Designing a minibinder against PadR

The target was PadR, a PadR family transcriptional regulator from Micrococcaceae.

Target sequence: MSDQREKIATNIRKGVLEYCVLASLASGDKYGLELAEALTARKLTAGEGSLYPLLARMKATGLVETYWEEGASGRKRKYYTITEHGHLMVGEFRGVWEAISMQVTDLLGEQHGIDS

Starting binder sequence: SEARERALDRFELFLDRIENNPDNPEIIEFAERFVDAFFARLRSGEPAEALLELIEDYMREFERYLAELRAAAQ

Folding the sequences together gives this model.
């Protein structure tokens, strides 16, 4: 159950994914596959295909930077690191998300409260 | 395994090459298809050889597309 529930979730995830990427990087630098796994484990992405174009745009707009470094296997990986501007945006998002989620919850509860 | 690590390295290198063409909507769509296909096979536990074959198939398609673009620009 159901195609519709998953479609709703997908649309919501698209609207917040950029900030989820930043929040994940705030806890430590990650390479692309590692970042994709971290977000999938939290069910914050339904498709990895949009993640990499998003990362390229986030780099282009100064939210993240990249560097190459050896991973655990001794092979080089492209790592993403959050910038000062990225940290600012996570902070702004936290406040916005708390307000919007409360507003939506109040609206939904208003309909339920009318019935009670 | 070494073969699995090679597949991951090839994935990253090819994706980086695709990203050098960031404003072409067909290339963006191609990148999305490639990444989704790669992760689908990775999640299903396919062997490293299948992952490498997928990458090689997508690389050939991409190079053919670039060759067509260069020919059209001549």
């Amino acid at each position: 159950m159901s195609d519709q529930r998953e479609k709703i979730a997908t649309n919501i995830r698209k609207g917040v994914l950029e900030y989820c990427v930043l929040a994940s990087l705030a806890s430590g630098d990650k390479y692309g596959l590692e970042l994709a796994e971290a977000l999938t484990a939290r069910k914050l992405t339904a498709g990895e295909g949009s993640l990499y174009p998003l990362l390229a745009r986030m780099k282009a707009t100064g939210l993240v930077e990249t560097y190459w470094e050896e991973g655990a296997s001794g092979r080089k990986r492209k790592y993403y690191t959050i910038t000062e501007h990225g940290h600012l945006m996570v902070g702004e998002f936290r406040g916005v998300w708390e307000a919007i989620s409360m507003q939506v919850t109040d609206l939904l509860g208003e309909q339920h409260g009318i019935d009670s | 395994s070494e073969a699995r690590e090679r597949a991951l390295d090839r994935f990253e290198l090819f994706l980086d090459r695709i990203e050098n063409n960031p404003d072409n909507p067909e290339i963006i769509e191609f990148a999305e298809r490639f990444v989704d296909a790669f992760f689908a096979r990775l999640r299903s536990g396919e062997p490293a050889e299948a992952l490498l074959e997928l990458i090689e198939d997508y690389m050939r398609e991409f190079e053919r597309y670039l060759a067509e673009l260069r020919a059209a620009a001549q």

All structures and effects on binding described here were computed, not measured.

The first variant combined L8F, E12D and E19T, and was expected to leave affinity about the same. F8 lay against target L33 as the leucine had, and D12 settled against target W68 and K78. T19 touched target A56 but gave up the glutamate's salt bridge to K78, so gains and losses may have cancelled. The starting design was kept.

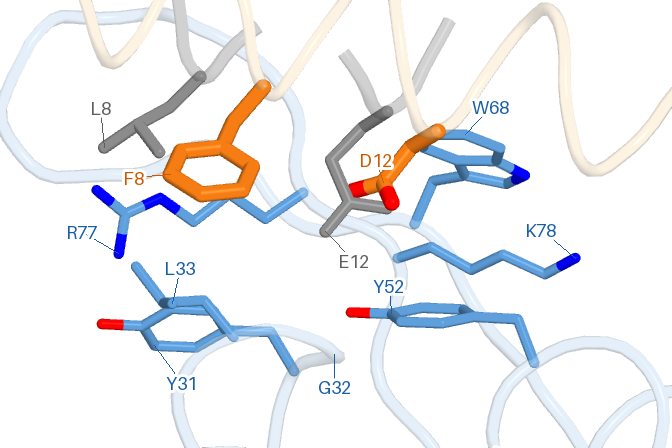
E12D and L8F near target L33, W68 and K78, with old side chains gray, new ones orange and target residues blue. Each close-up shows one of several predicted models, with close polar atoms joined by dashes; the discussion ignores those that don't recur across predictions.

E12D, N21G and A31M together were predicted to stabilize the complex. E12 had only grazed the target, whereas D12 rested on target W68. In the second helix, A31 had made no lasting contact, but the longer, nonpolar M31 reached target Y52 and P53. Loop position 21 stayed clear of the target. The added packing was a plausible cause, though no mutation was tested alone. This became the best design so far.

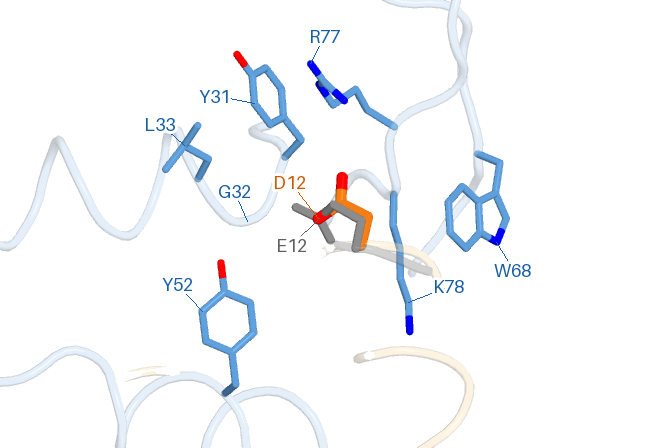
E12D with target L33, Y52, W68 and K78.

With D16P and F39M, the modelled interface deteriorated sharply, and the binder could not be placed reliably. D16 had touched target W68 and paired with K78, while F39 had covered target L33, E48 and Y52. A proline inside the first helix and the loss of an aromatic ring were both possible causes.

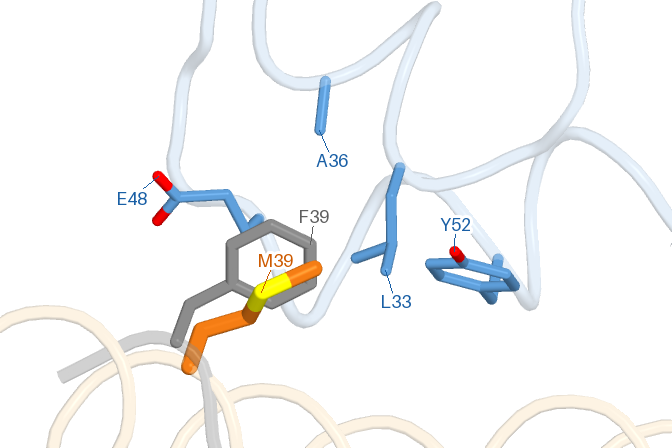
F39M with target L33, A36, E48 and Y52.

E32Q made no real difference to predicted affinity and was not kept. Glutamine lay over target G49 and P53 just as glutamate had, suggesting that the negative charge contributed little there.

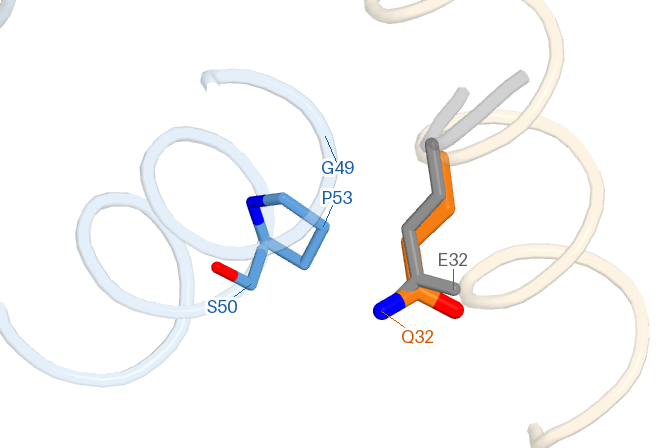
E32Q with target G49, S50 and P53.

The pair E5Y and F39R was predicted to destabilize the complex severely. No dependable binding arrangement emerged. The mutations removed the acid that had paired with target R77 and put a charge where F39 had met target L33 and Y52. Both variants lacking F39 had thus fared badly, but each carried a second mutation.

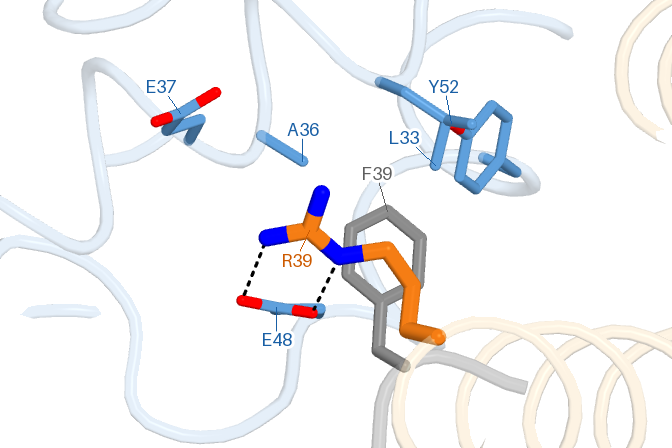
F39R with target L33, E48 and Y52.

L15A with R43Q left the modelled interface about as good as before. Alanine still touched target Y52, and Q43 replaced the salt bridge to target E48 with a hydrogen bond. Neither the leucine's bulk nor the arginine's charge seemed essential, but the mutations were not adopted.

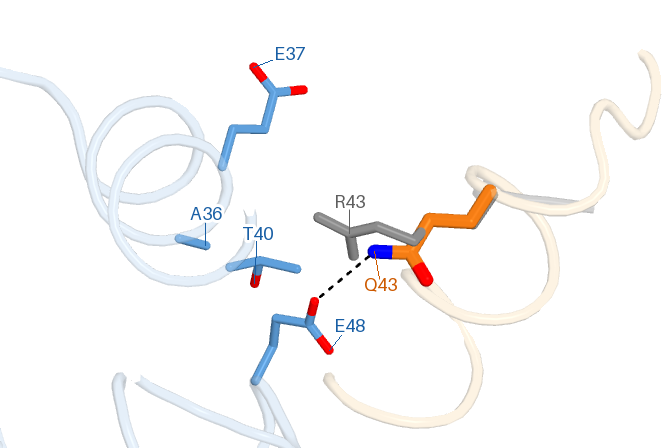
R43Q with target A36, E37, T40 and E48.

L8P alone was expected to reduce affinity drastically. L8 had rested on target L33, and with proline the binder's position became uncertain. Since phenylalanine had been tolerated here in the first variant, the likely problem was the backbone: proline lacks the amide hydrogen that a helix needs.

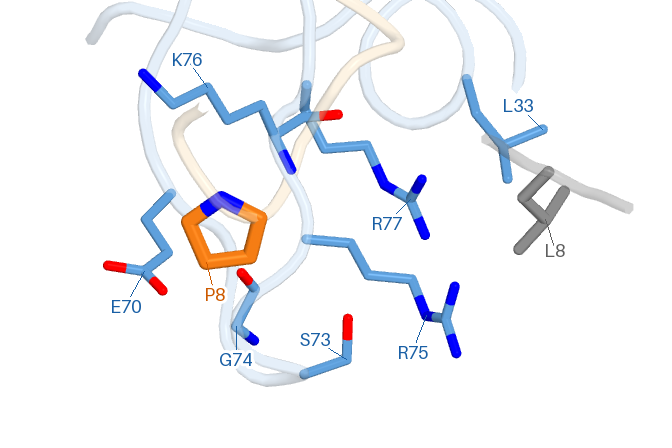
L8P laid onto the earlier design's pose, with target L33, R75 and R77.

P22Y greatly improved the modelled interface. The loop proline had made no consistent contact, whereas tyrosine lay across target A56, R57 and A60. Its broad ring probably suited the small alanines and the nonpolar stem of the arginine, extending the binding surface. Binder E19 also left target A56 and gained a salt bridge to K59. This variant became the best design so far.

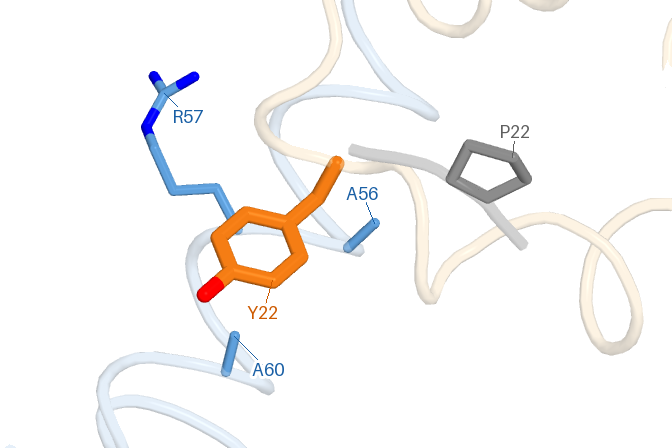
P22Y with target A56, R57 and A60, the old binder laid onto the new pose.

A variant carrying E5Q, L13I and I28E was predicted to destabilize the complex strongly. Q5 held target R77 by a hydrogen bond instead of a salt bridge, and I13 still touched target W68. E28 stayed on target P53 and gained a salt bridge to R57, while binder E19 lost its link to target K59. Neutralizing position 5 or placing a charge against P53 may have outweighed the new pairing.

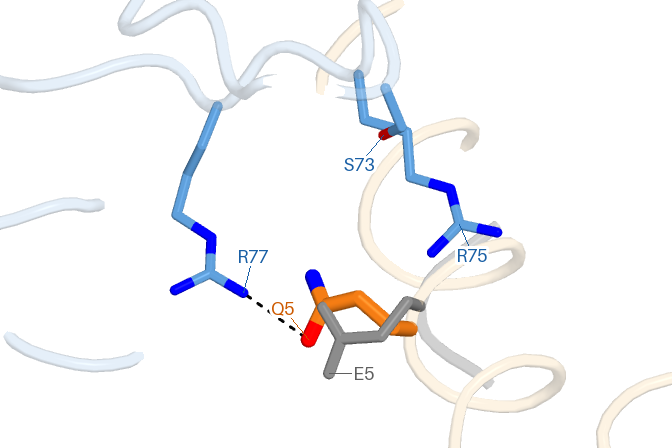
E5Q with target S73, R75 and R77.

E5T, F11Y and R43S were together expected to reduce affinity by a wide margin. T5 lay on target L33 rather than pairing with R77, and S43 lost the link to target E48, although Y11 remained on target Y52. The binder shifted, with its R4 and D9 taking over the salt bridges to target E48 and R77. These substitutes apparently did not compensate.

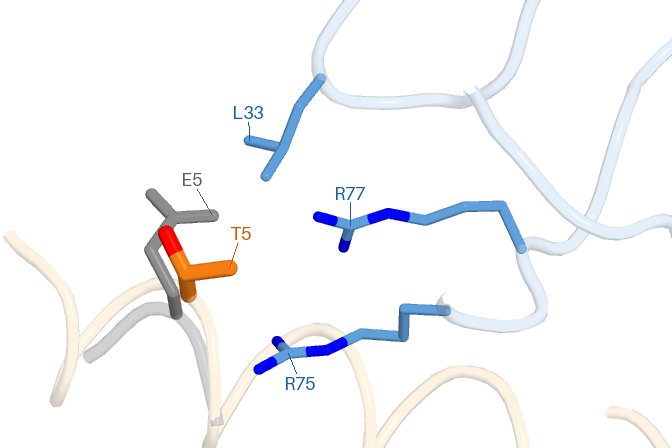
E5T with target L33, R75 and R77, the old binder laid onto the new pose.

The modelled interface deteriorated with V35F. Valine had fitted against target E48, G49 and Y52, but phenylalanine met only Y52, and binder M31 lost its own contact with that tyrosine. The ring was probably too large for a spot where the binder's helix ran close to the target.

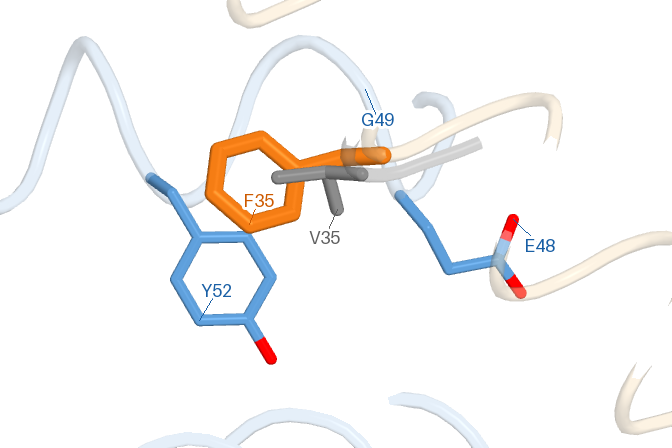
V35F with target E48, G49 and Y52.

E32K was predicted to destabilize the complex. Lysine touched target G49 as glutamate had, so the contacts did not explain the result. With neutral glutamine tolerated earlier, the positive charge may have been unwelcome on a target face rich in arginine and lysine.

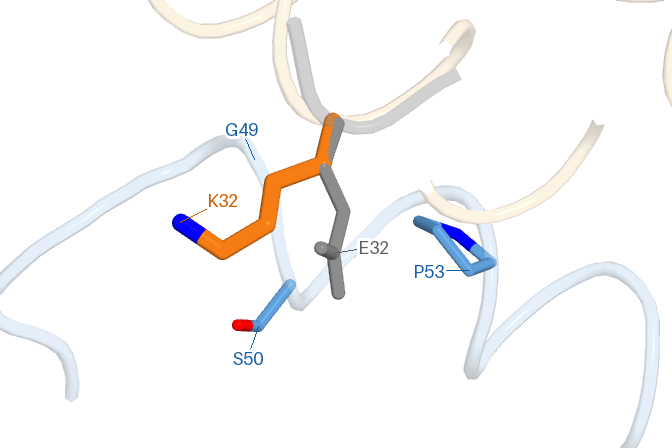
E32K with target G49, S50 and P53.

Combining E5D, D9E and E19M left expected affinity essentially unchanged. D5 preserved the salt bridge to target R77, and E9 paired with target R75 and hydrogen-bonded to the K76 backbone. M19 exchanged salt bridges to target K59 and K78 for packing on Y52, L55 and A56. The trade appeared roughly even, and the variant was set aside.

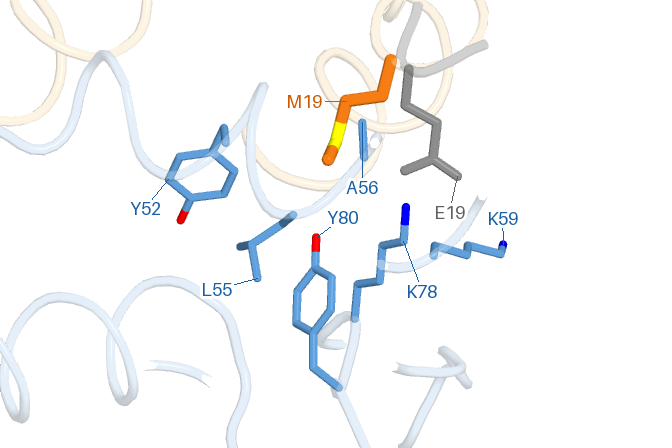
E19M with target Y52, L55, A56, K59 and K78.

D9S together with E32I was expected to enhance affinity. D9 had leaned on target R75, whereas the small S9 hydrogen-bonded to the backbone of target K76. Nearby, binder L8 gained packing on target R77 and binder D12 formed a salt bridge with it. I32 covered target S50 as well as G49, a small, uncharged patch that plausibly suited a nonpolar side chain. Either mutation could have been responsible, and both entered the best design so far.

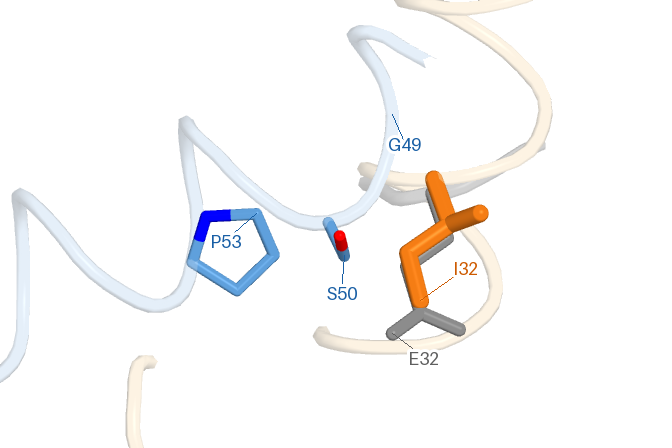
E32I with target G49, S50 and P53.

Predicted affinity fell with Y22M. Methionine touched target P53 and A56 but no longer reached R57 or A60, and the salt bridges from binder D12 and E19 to target R77 and K59 disappeared. A flexible chain seemed unable to replace the tyrosine's flat ring.

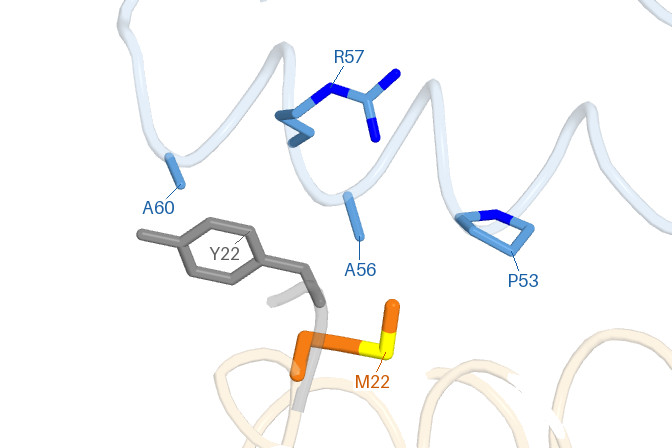
Y22M with target P53, A56, R57 and A60.

With F11M, D16I and Y22L, the modelled interface deteriorated badly. M11 only brushed target Y52, on which the phenylalanine had rested. I16 stayed on target W68 but could not pair with K78, and L22 scarcely reached the patch that tyrosine had covered. Contacts thinned at every mutated site, so the blame could not be assigned to one.

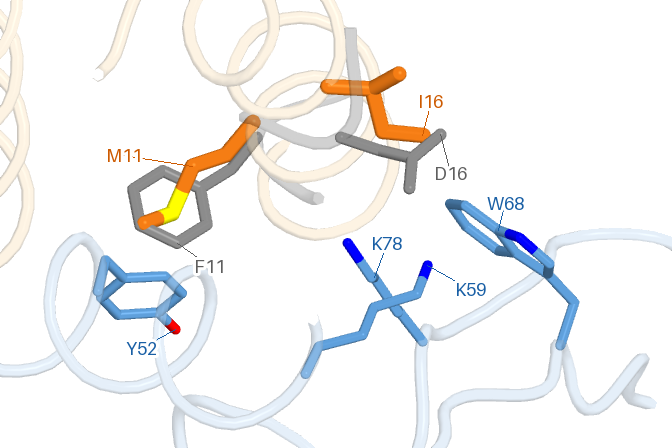
D16I and F11M with target Y52, W68 and K78.

L15R, V35G and L42A were predicted to destabilize the complex greatly. R15 kept the contact with target Y52 and added a hydrogen bond to Y80. However, G35 lost nearly all of the valine's packing, and A42 fell short of target L33, which the leucine had touched. Lost nonpolar contact, and perhaps a helix loosened by glycine, probably dominated.

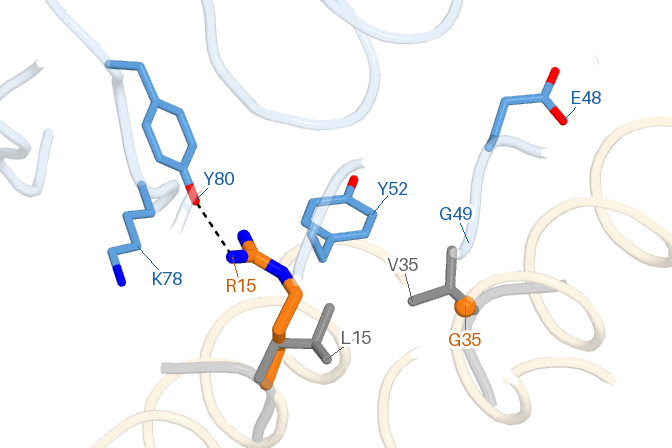
L15R and V35G with target E48, G49, Y52 and Y80.

The best design overall was the one produced by D9S and E32I, which also carried E12D, N21G, A31M and P22Y. Its modelled interface was far better than that of the start and was predicted with confidence.

Final binder sequence: SEARERALSRFDLFLDRIENGYDNPEIIEFMIRFVDAFFARLRSGEPAEALLELIEDYMREFERYLAELRAAAQ

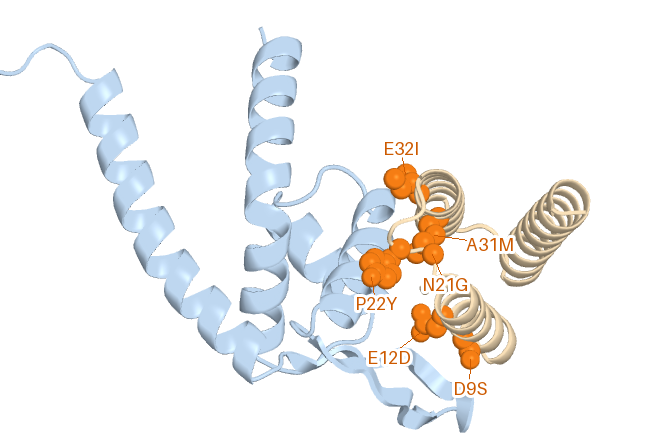
The whole final complex, with the target pale blue, the binder pale orange and side chains that differ from the start as orange spheres.

Overall, the predictions favored a nonpolar binder surface around target L33, Y52 and P53, supplied by L8, F11, L15, I28, M31, V35, F39 and L42. Size mattered unevenly: position 35 appeared to need a compact side chain such as valine, while position 15 tolerated alanine. The clearest single gain was tyrosine at binder position 22, spanning target A56, R57 and A60. Position 32 did best uncharged, with isoleucine in the final design.

Around that core, the predictions favored acids at binder positions 5, 12 and 16, facing target R77 and K78, and serine at 9 for the target K76 backbone. Binder E19 and R43 added salt bridges but seemed replaceable. Mutations to avoid were proline in the first helix, phenylalanine at 35, lysine at 32 and methionine at 22. Removing the rings at 11 or 39, the acids at 5 or 16, or the side chain at 35 also looked unfavorable, though that evidence came only from combined mutations.